Substitutions in a minibinder against a hemerythrin-like protein

Target, a hemerythrin-like domain-containing protein from a Planctomycetales bacterium: MKPVISRKMMVNAAFLQEVKDSNTELWLTLTQLENLRQVNQEKRIRSRQLVMLLGRLRECVALEFSLEETYGFLSTGGLSTWQDATEAMHQHRDLYLQIHELCEQAEEAEYRGTISRDLDQYLDAFDDFHCSFVAHEAMEGELIRLGLGV

Starting binder, 92 residues: MSLEEELIEELDELFEEALKADSLEEIKEKMNEVFEVQYELIESAESEEEEEEIIAKLKKRFKKKFIKVAKKQAKFSYKDAPDKLKKKLEND

The target site is mostly helical. One stretch, including Arg7, Lys8, Val11, Phe15, Glu18 and Val19, meets binder helices 2 and 3. Helix 3 continues across the target's Ala62 to Tyr71 and toward its Tyr96 and Leu97. All structures and changes in binding here come from calculation, not experiment.

Each trial modifies the working design, the best so far. Substituted residues belong to the binder and their contact partners to the target; other binder residues are marked as such.

Trial 1. Y39E, Y78D and K86V. In helix 2, Tyr39 rests against Lys8. In helix 3, Tyr78 lies among Ala62, Phe65, His92 and Tyr96 and hydrogen-bonds to Glu69, while Lys86 touches Leu97 and pairs with Glu101. Computed binding drops sharply. No reliable pose emerges, so new contacts cannot be read. Trading the Tyr78 ring for a short carboxylate near Glu69 is a plausible cause.

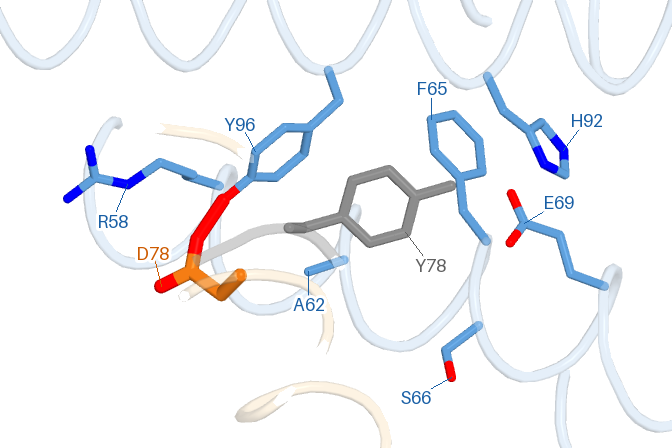
Y78D near target Phe65, Glu69, His92 and Tyr96, with the old side chain gray, the new one orange and target residues blue. In every panel, a dashed line is a polar contact in that particular model; some don't hold up in repeat predictions, and the text doesn't count them.

Trial 2. F35P and A81I. Phe35, in helix 2, contacts Asn12 and Tyr71; Ala81, in helix 3, has no lasting partner. The calculation strongly disfavors the pair. Pro35 only grazes those residues, and Ile81 reaches Tyr96 as binder Tyr78 loses its packing against Glu69 and His92. Proline may strain its helix, or isoleucine may crowd Tyr78.

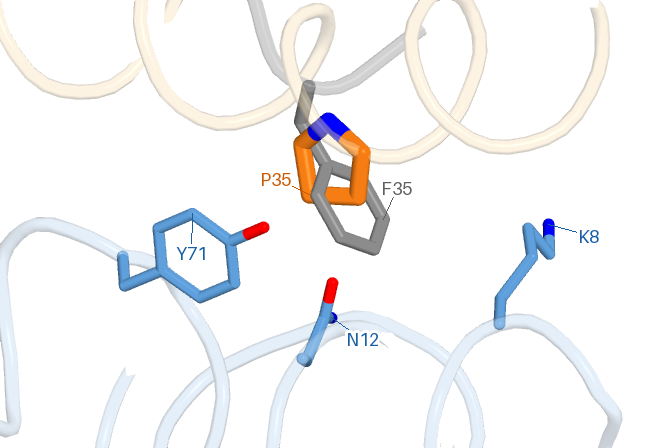
F35P with target Lys8, Asn12 and Tyr71.

Trial 3. Q38N, F66G and Q73E. Gln38, in helix 2, brushes Tyr71. In helix 3, Phe66 nestles against Val19, Leu67, Thr70 and Tyr71, and Gln73 hydrogen-bonds to Thr70. This variant ranks far worse. Asn38 finds Phe15, but glycine leaves the hydrophobic patch largely bare. Glu73 keeps the hydrogen bond while bringing negative charge close to Glu69. Lost packing and repulsion probably both contribute.

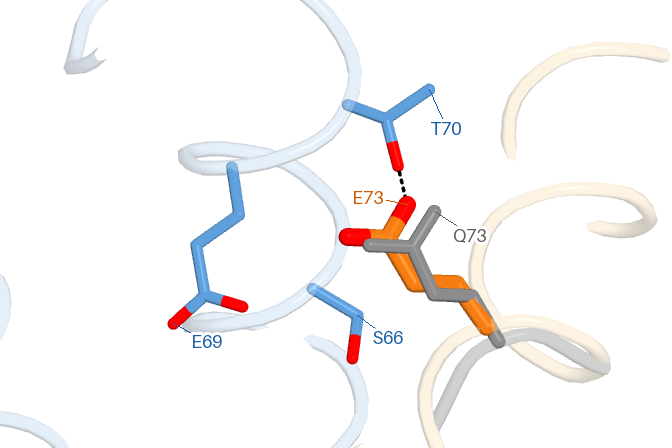
Q73E with target Ser66, Glu69 and Thr70.

Trial 4. I42S, K63H and K79N. Ile42, in helix 2, covers Val11; in helix 3, Lys63 and Lys79 form salt bridges with Glu18 and Glu59, respectively. The set is predicted to impair binding. Ser42 hardly reaches Val11, His63 hydrogen-bonds to Ser22, and Asn79 to Tyr96. These bonds apparently do not repay the lost nonpolar contact and charge pairing.

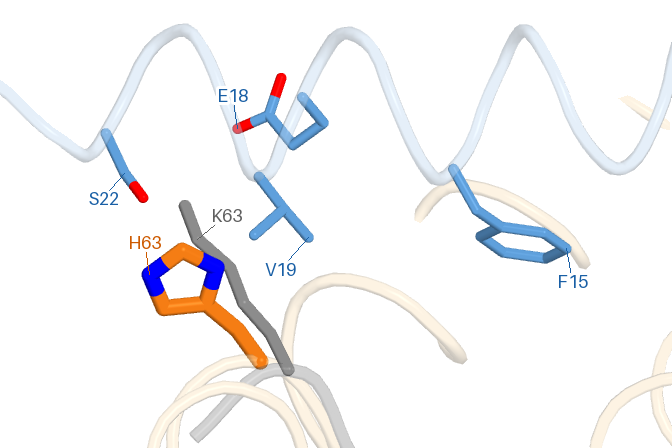
K63H with target Phe15, Glu18, Val19 and Ser22.

Trial 5. F35P and L58M. Phe35 again starts against Asn12 and Tyr71, and Leu58, in helix 3, makes no consistent contact. The ranking is essentially unchanged, and the working design stays. Pro35 again loses most contact, binder Gln38 settles against Tyr71, and Met58 stays unengaged. Unless methionine compensates indirectly, proline is tolerated here, which points to A81I as the problem in trial 2.

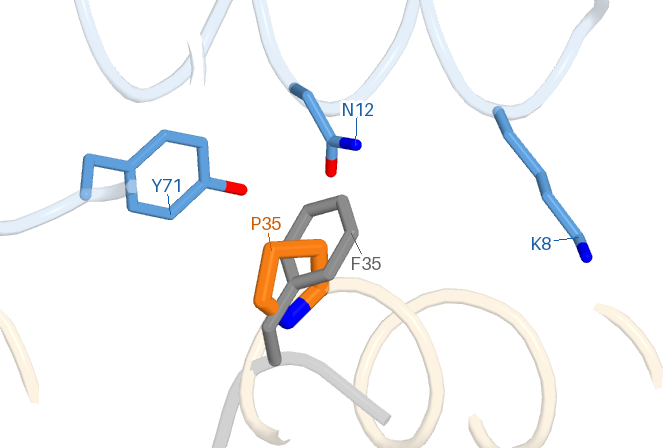
F35P with target Lys8, Asn12 and Tyr71.

Trial 6. Y39F, K59M and F66L. Tyr39 touches Lys8, Lys59 in helix 3 lies along Phe15 and Glu18, and Phe66 covers the patch around Leu67. Computed binding holds about level, and nothing is kept. Phe39 adds Val11, Met59 retains the lysine's partners, and Leu66 keeps only Tyr71. Either these hydrophobic replacements are each tolerated, or gains offset losses.

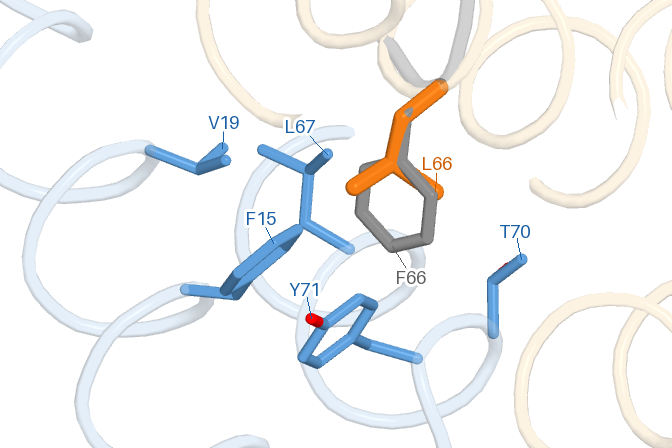
F66L with target Phe15, Val19, Leu67, Thr70 and Tyr71.

Trial 7. M31I and E51L. Met31, in helix 2, touches Thr70, and Glu51, in helix 3, pairs with Arg7. The calculation disfavors this variant. Ile31 keeps Thr70, and Leu51 lies against Arg7 and Met10 without a complementary charge. Binder Glu36 also loses its salt bridge to Lys8, so weaker charge pairing may outweigh the added packing.

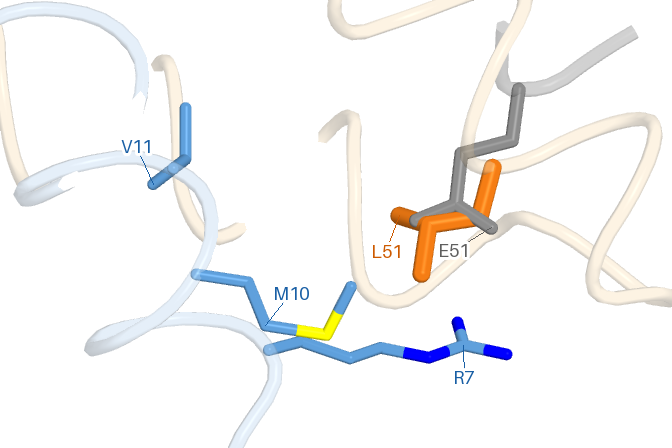
E51L with target Arg7, Met10 and Val11.

Trial 8. A74V and K88E, both in helix 3. Ala74 sits against Ala62, its backbone hydrogen-bonded to Ser66, and Lys88 skims Arg93. Together they are predicted to destabilize the complex. Glu88 gains a salt bridge to Arg93, while Val74 adds Leu63 but loses the backbone bond. A branched side chain may be too bulky where the helices approach so closely.

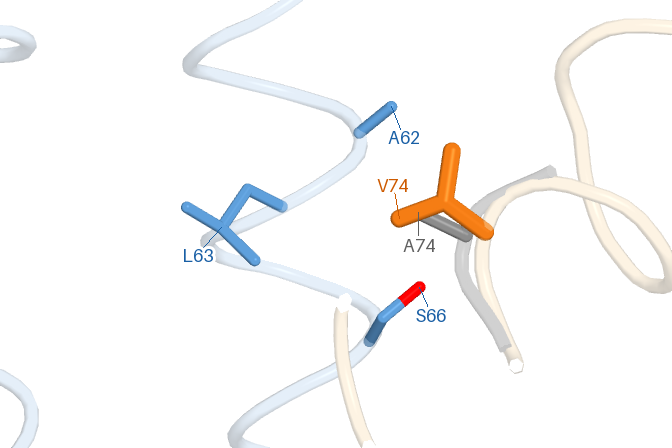
A74V with target Ala62, Leu63 and Ser66.

Trial 9. Q38M and K86F. Gln38 is at the edge of Tyr71, and Lys86 engages Leu97 and Glu101. Computed binding goes down. The binder shifts, with Met38 against Phe15 and Phe86 finding no stable partner. Loss of the lysine's contacts may be responsible, although the shift also breaks the salt bridge from binder Glu36 to Lys8.

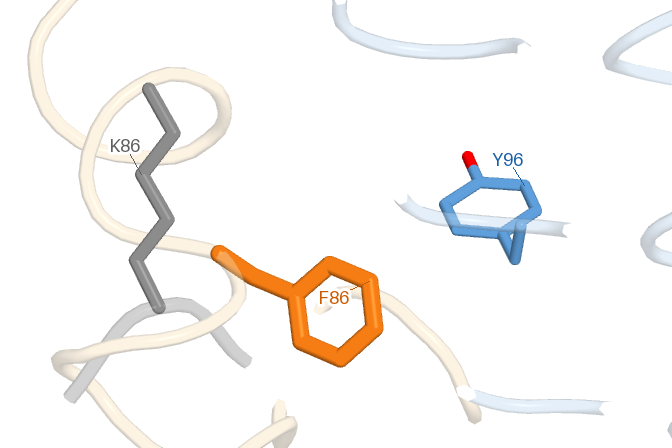
K86F near target Tyr96, with the old binder laid onto the new pose.

Trial 10. F35A, E36Y and Y78W. Phe35 contacts Asn12 and Tyr71, neighboring Glu36 pairs with Lys8, and Tyr78 occupies its niche beside Glu69. The result ranks much worse. Without a dependable pose, the cause is uncertain. Tryptophan is larger and lacks tyrosine's hydroxyl, so it may fit poorly, and the Lys8 salt bridge is removed as well.

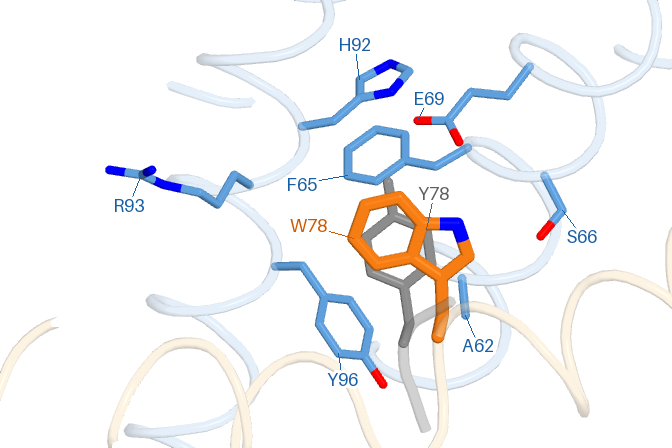
Y78W with target Ala62, Phe65, Glu69, His92 and Tyr96.

Trial 11. F66V and K79A. Phe66 spans the patch from Val19 to Tyr71, and Lys79 touches Ala62 and pairs with Glu59. Predicted binding scarcely moves, so the starting binder remains the working design. Val66 contacts Phe15 and Val19, and Ala79 only brushes Tyr96. The Glu59 salt bridge looks dispensable, and position 66 seems to accept a smaller hydrophobic group.

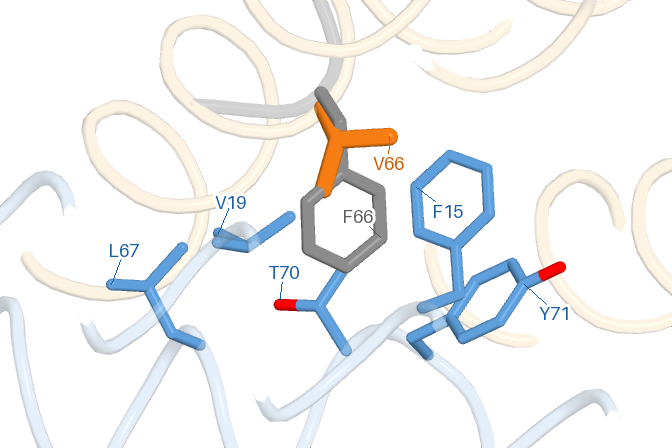
F66V with target Phe15, Val19, Leu67, Thr70 and Tyr71.

Trial 12. S77Y and L85K, both in helix 3. Ser77 grazes Glu69, and Leu85 tucks against Arg93, Tyr96 and Leu97. The pair is predicted to impair binding severely. Tyr77 hydrogen-bonds to Glu69, but Lys85 has no regular partner, the pose moves, and binder Lys63 parts from Glu18. Lysine probably suits this nonpolar spot beside an arginine poorly, though the bulk of Tyr77 could also displace the helix.

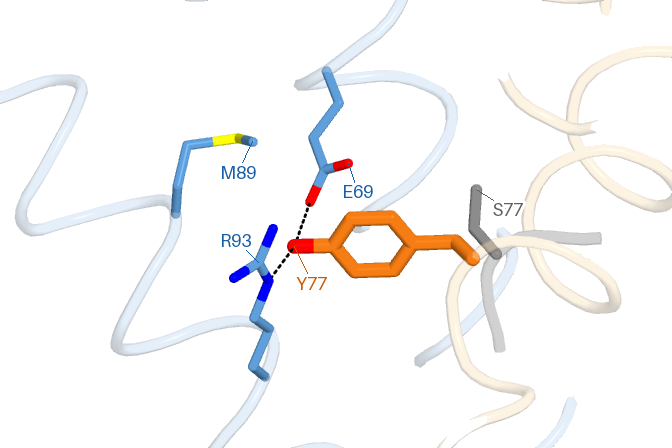
S77Y with target Glu69, Met89 and Arg93.

Trial 13. Q38H, F62H and Q73Y. Gln38 lightly touches Tyr71, Phe62 in helix 3 has no persistent contact, and Gln73 hydrogen-bonds to Thr70. Computed binding goes up, and all three substitutions enter the working design. His38 lies against Phe15 and Tyr71 and hydrogen-bonds to the latter. Tyr73 stretches over Ser66, Glu69 and Thr70, hydrogen-bonding to Glu69, while His62 stays unengaged. Rings that combine packing with a polar bond likely explain the gain, though neither is tested alone. Asn38 and Met38 also reached Phe15, so that contact is no guarantee.

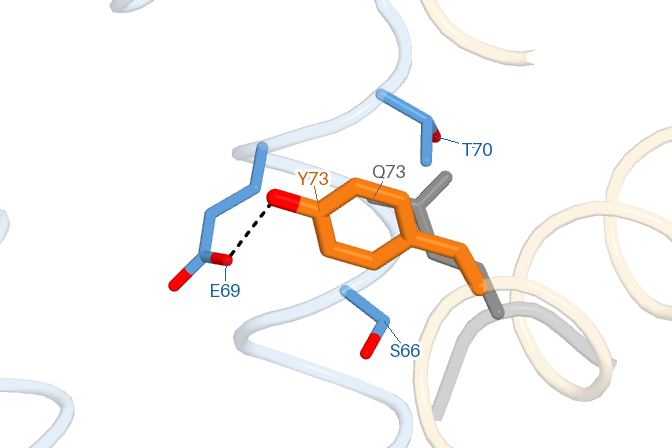
Q73Y with target Ser66, Glu69 and Thr70.

Trial 14. E51A, F66M and K71D, all in helix 3. In the new working design, Glu51 is only loosely near Arg7 and Val11, Phe66 contacts Phe15, Leu16, Val19, Leu67 and Tyr71, and Lys71 rests on Leu63. The variant ranks worse and is set aside. Ala51 has no partner, Met66 retains only Leu67 and Tyr71, and Asp71 nearly leaves Leu63. Binder His38 and Glu36 also lose their polar bonds to Tyr71 and Lys8. The cost may be spread across these losses.

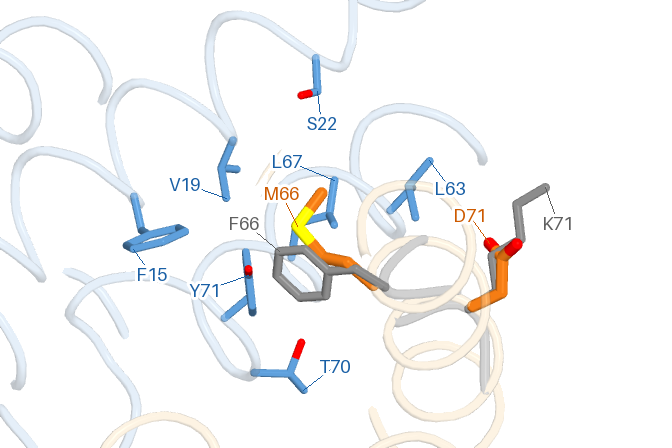
F66M and K71D with target Phe15, Val19, Leu63, Leu67 and Tyr71.

Trial 15. I42V and K59A. Ile42 covers Val11, and Lys59 now forms a salt bridge with Glu18. The calculation favors the pair, and both are carried forward. Val42 keeps Val11, and Ala59 sits against Phe15 and Glu18 without the salt bridge. Smaller nonpolar side chains may let the helices settle closer, but the contacts do not clearly explain the gain.

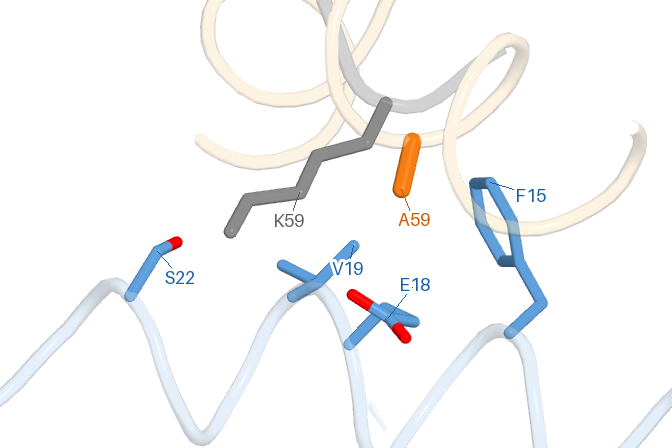
K59A with target Phe15, Glu18, Val19 and Ser22.

The best design, carrying Q38H, I42V, K59A, F62H and Q73Y, ranks far better than the start and has a confidently predicted interface: MSLEEELIEELDELFEEALKADSLEEIKEKMNEVFEVHYELVESAESEEEEEEIIAKLAKRHKKKFIKVAKKYAKFSYKDAPDKLKKKLEND

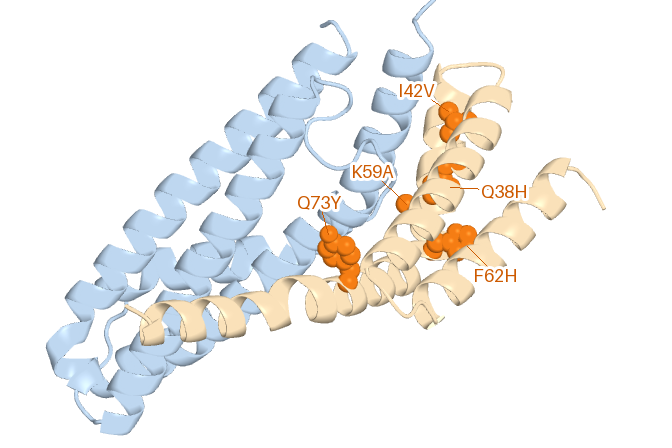
The final complex, target pale blue and binder pale orange, with side chains that differ from the start as orange spheres.

The predictions favor hydrophobic cover for the target's Val11, Phe15, Val19 and Leu67, supplied by binder Val42, Ala59 and Phe66. They also favor rings that can hydrogen-bond: binder His38 at target Tyr71, and binder Tyr73 and Tyr78 at target Glu69. Binder Ala74 seems best kept small, Leu85 nonpolar, and Glu36 and Glu51 acidic opposite target Lys8 and Arg7.

The calculations argue against acidic side chains near target Glu69, replacing binder Tyr78, and putting glycine at binder position 66, serine at 42 or extra bulk at 74 or 81. Because every trial combines substitutions, each of these preferences remains an inference.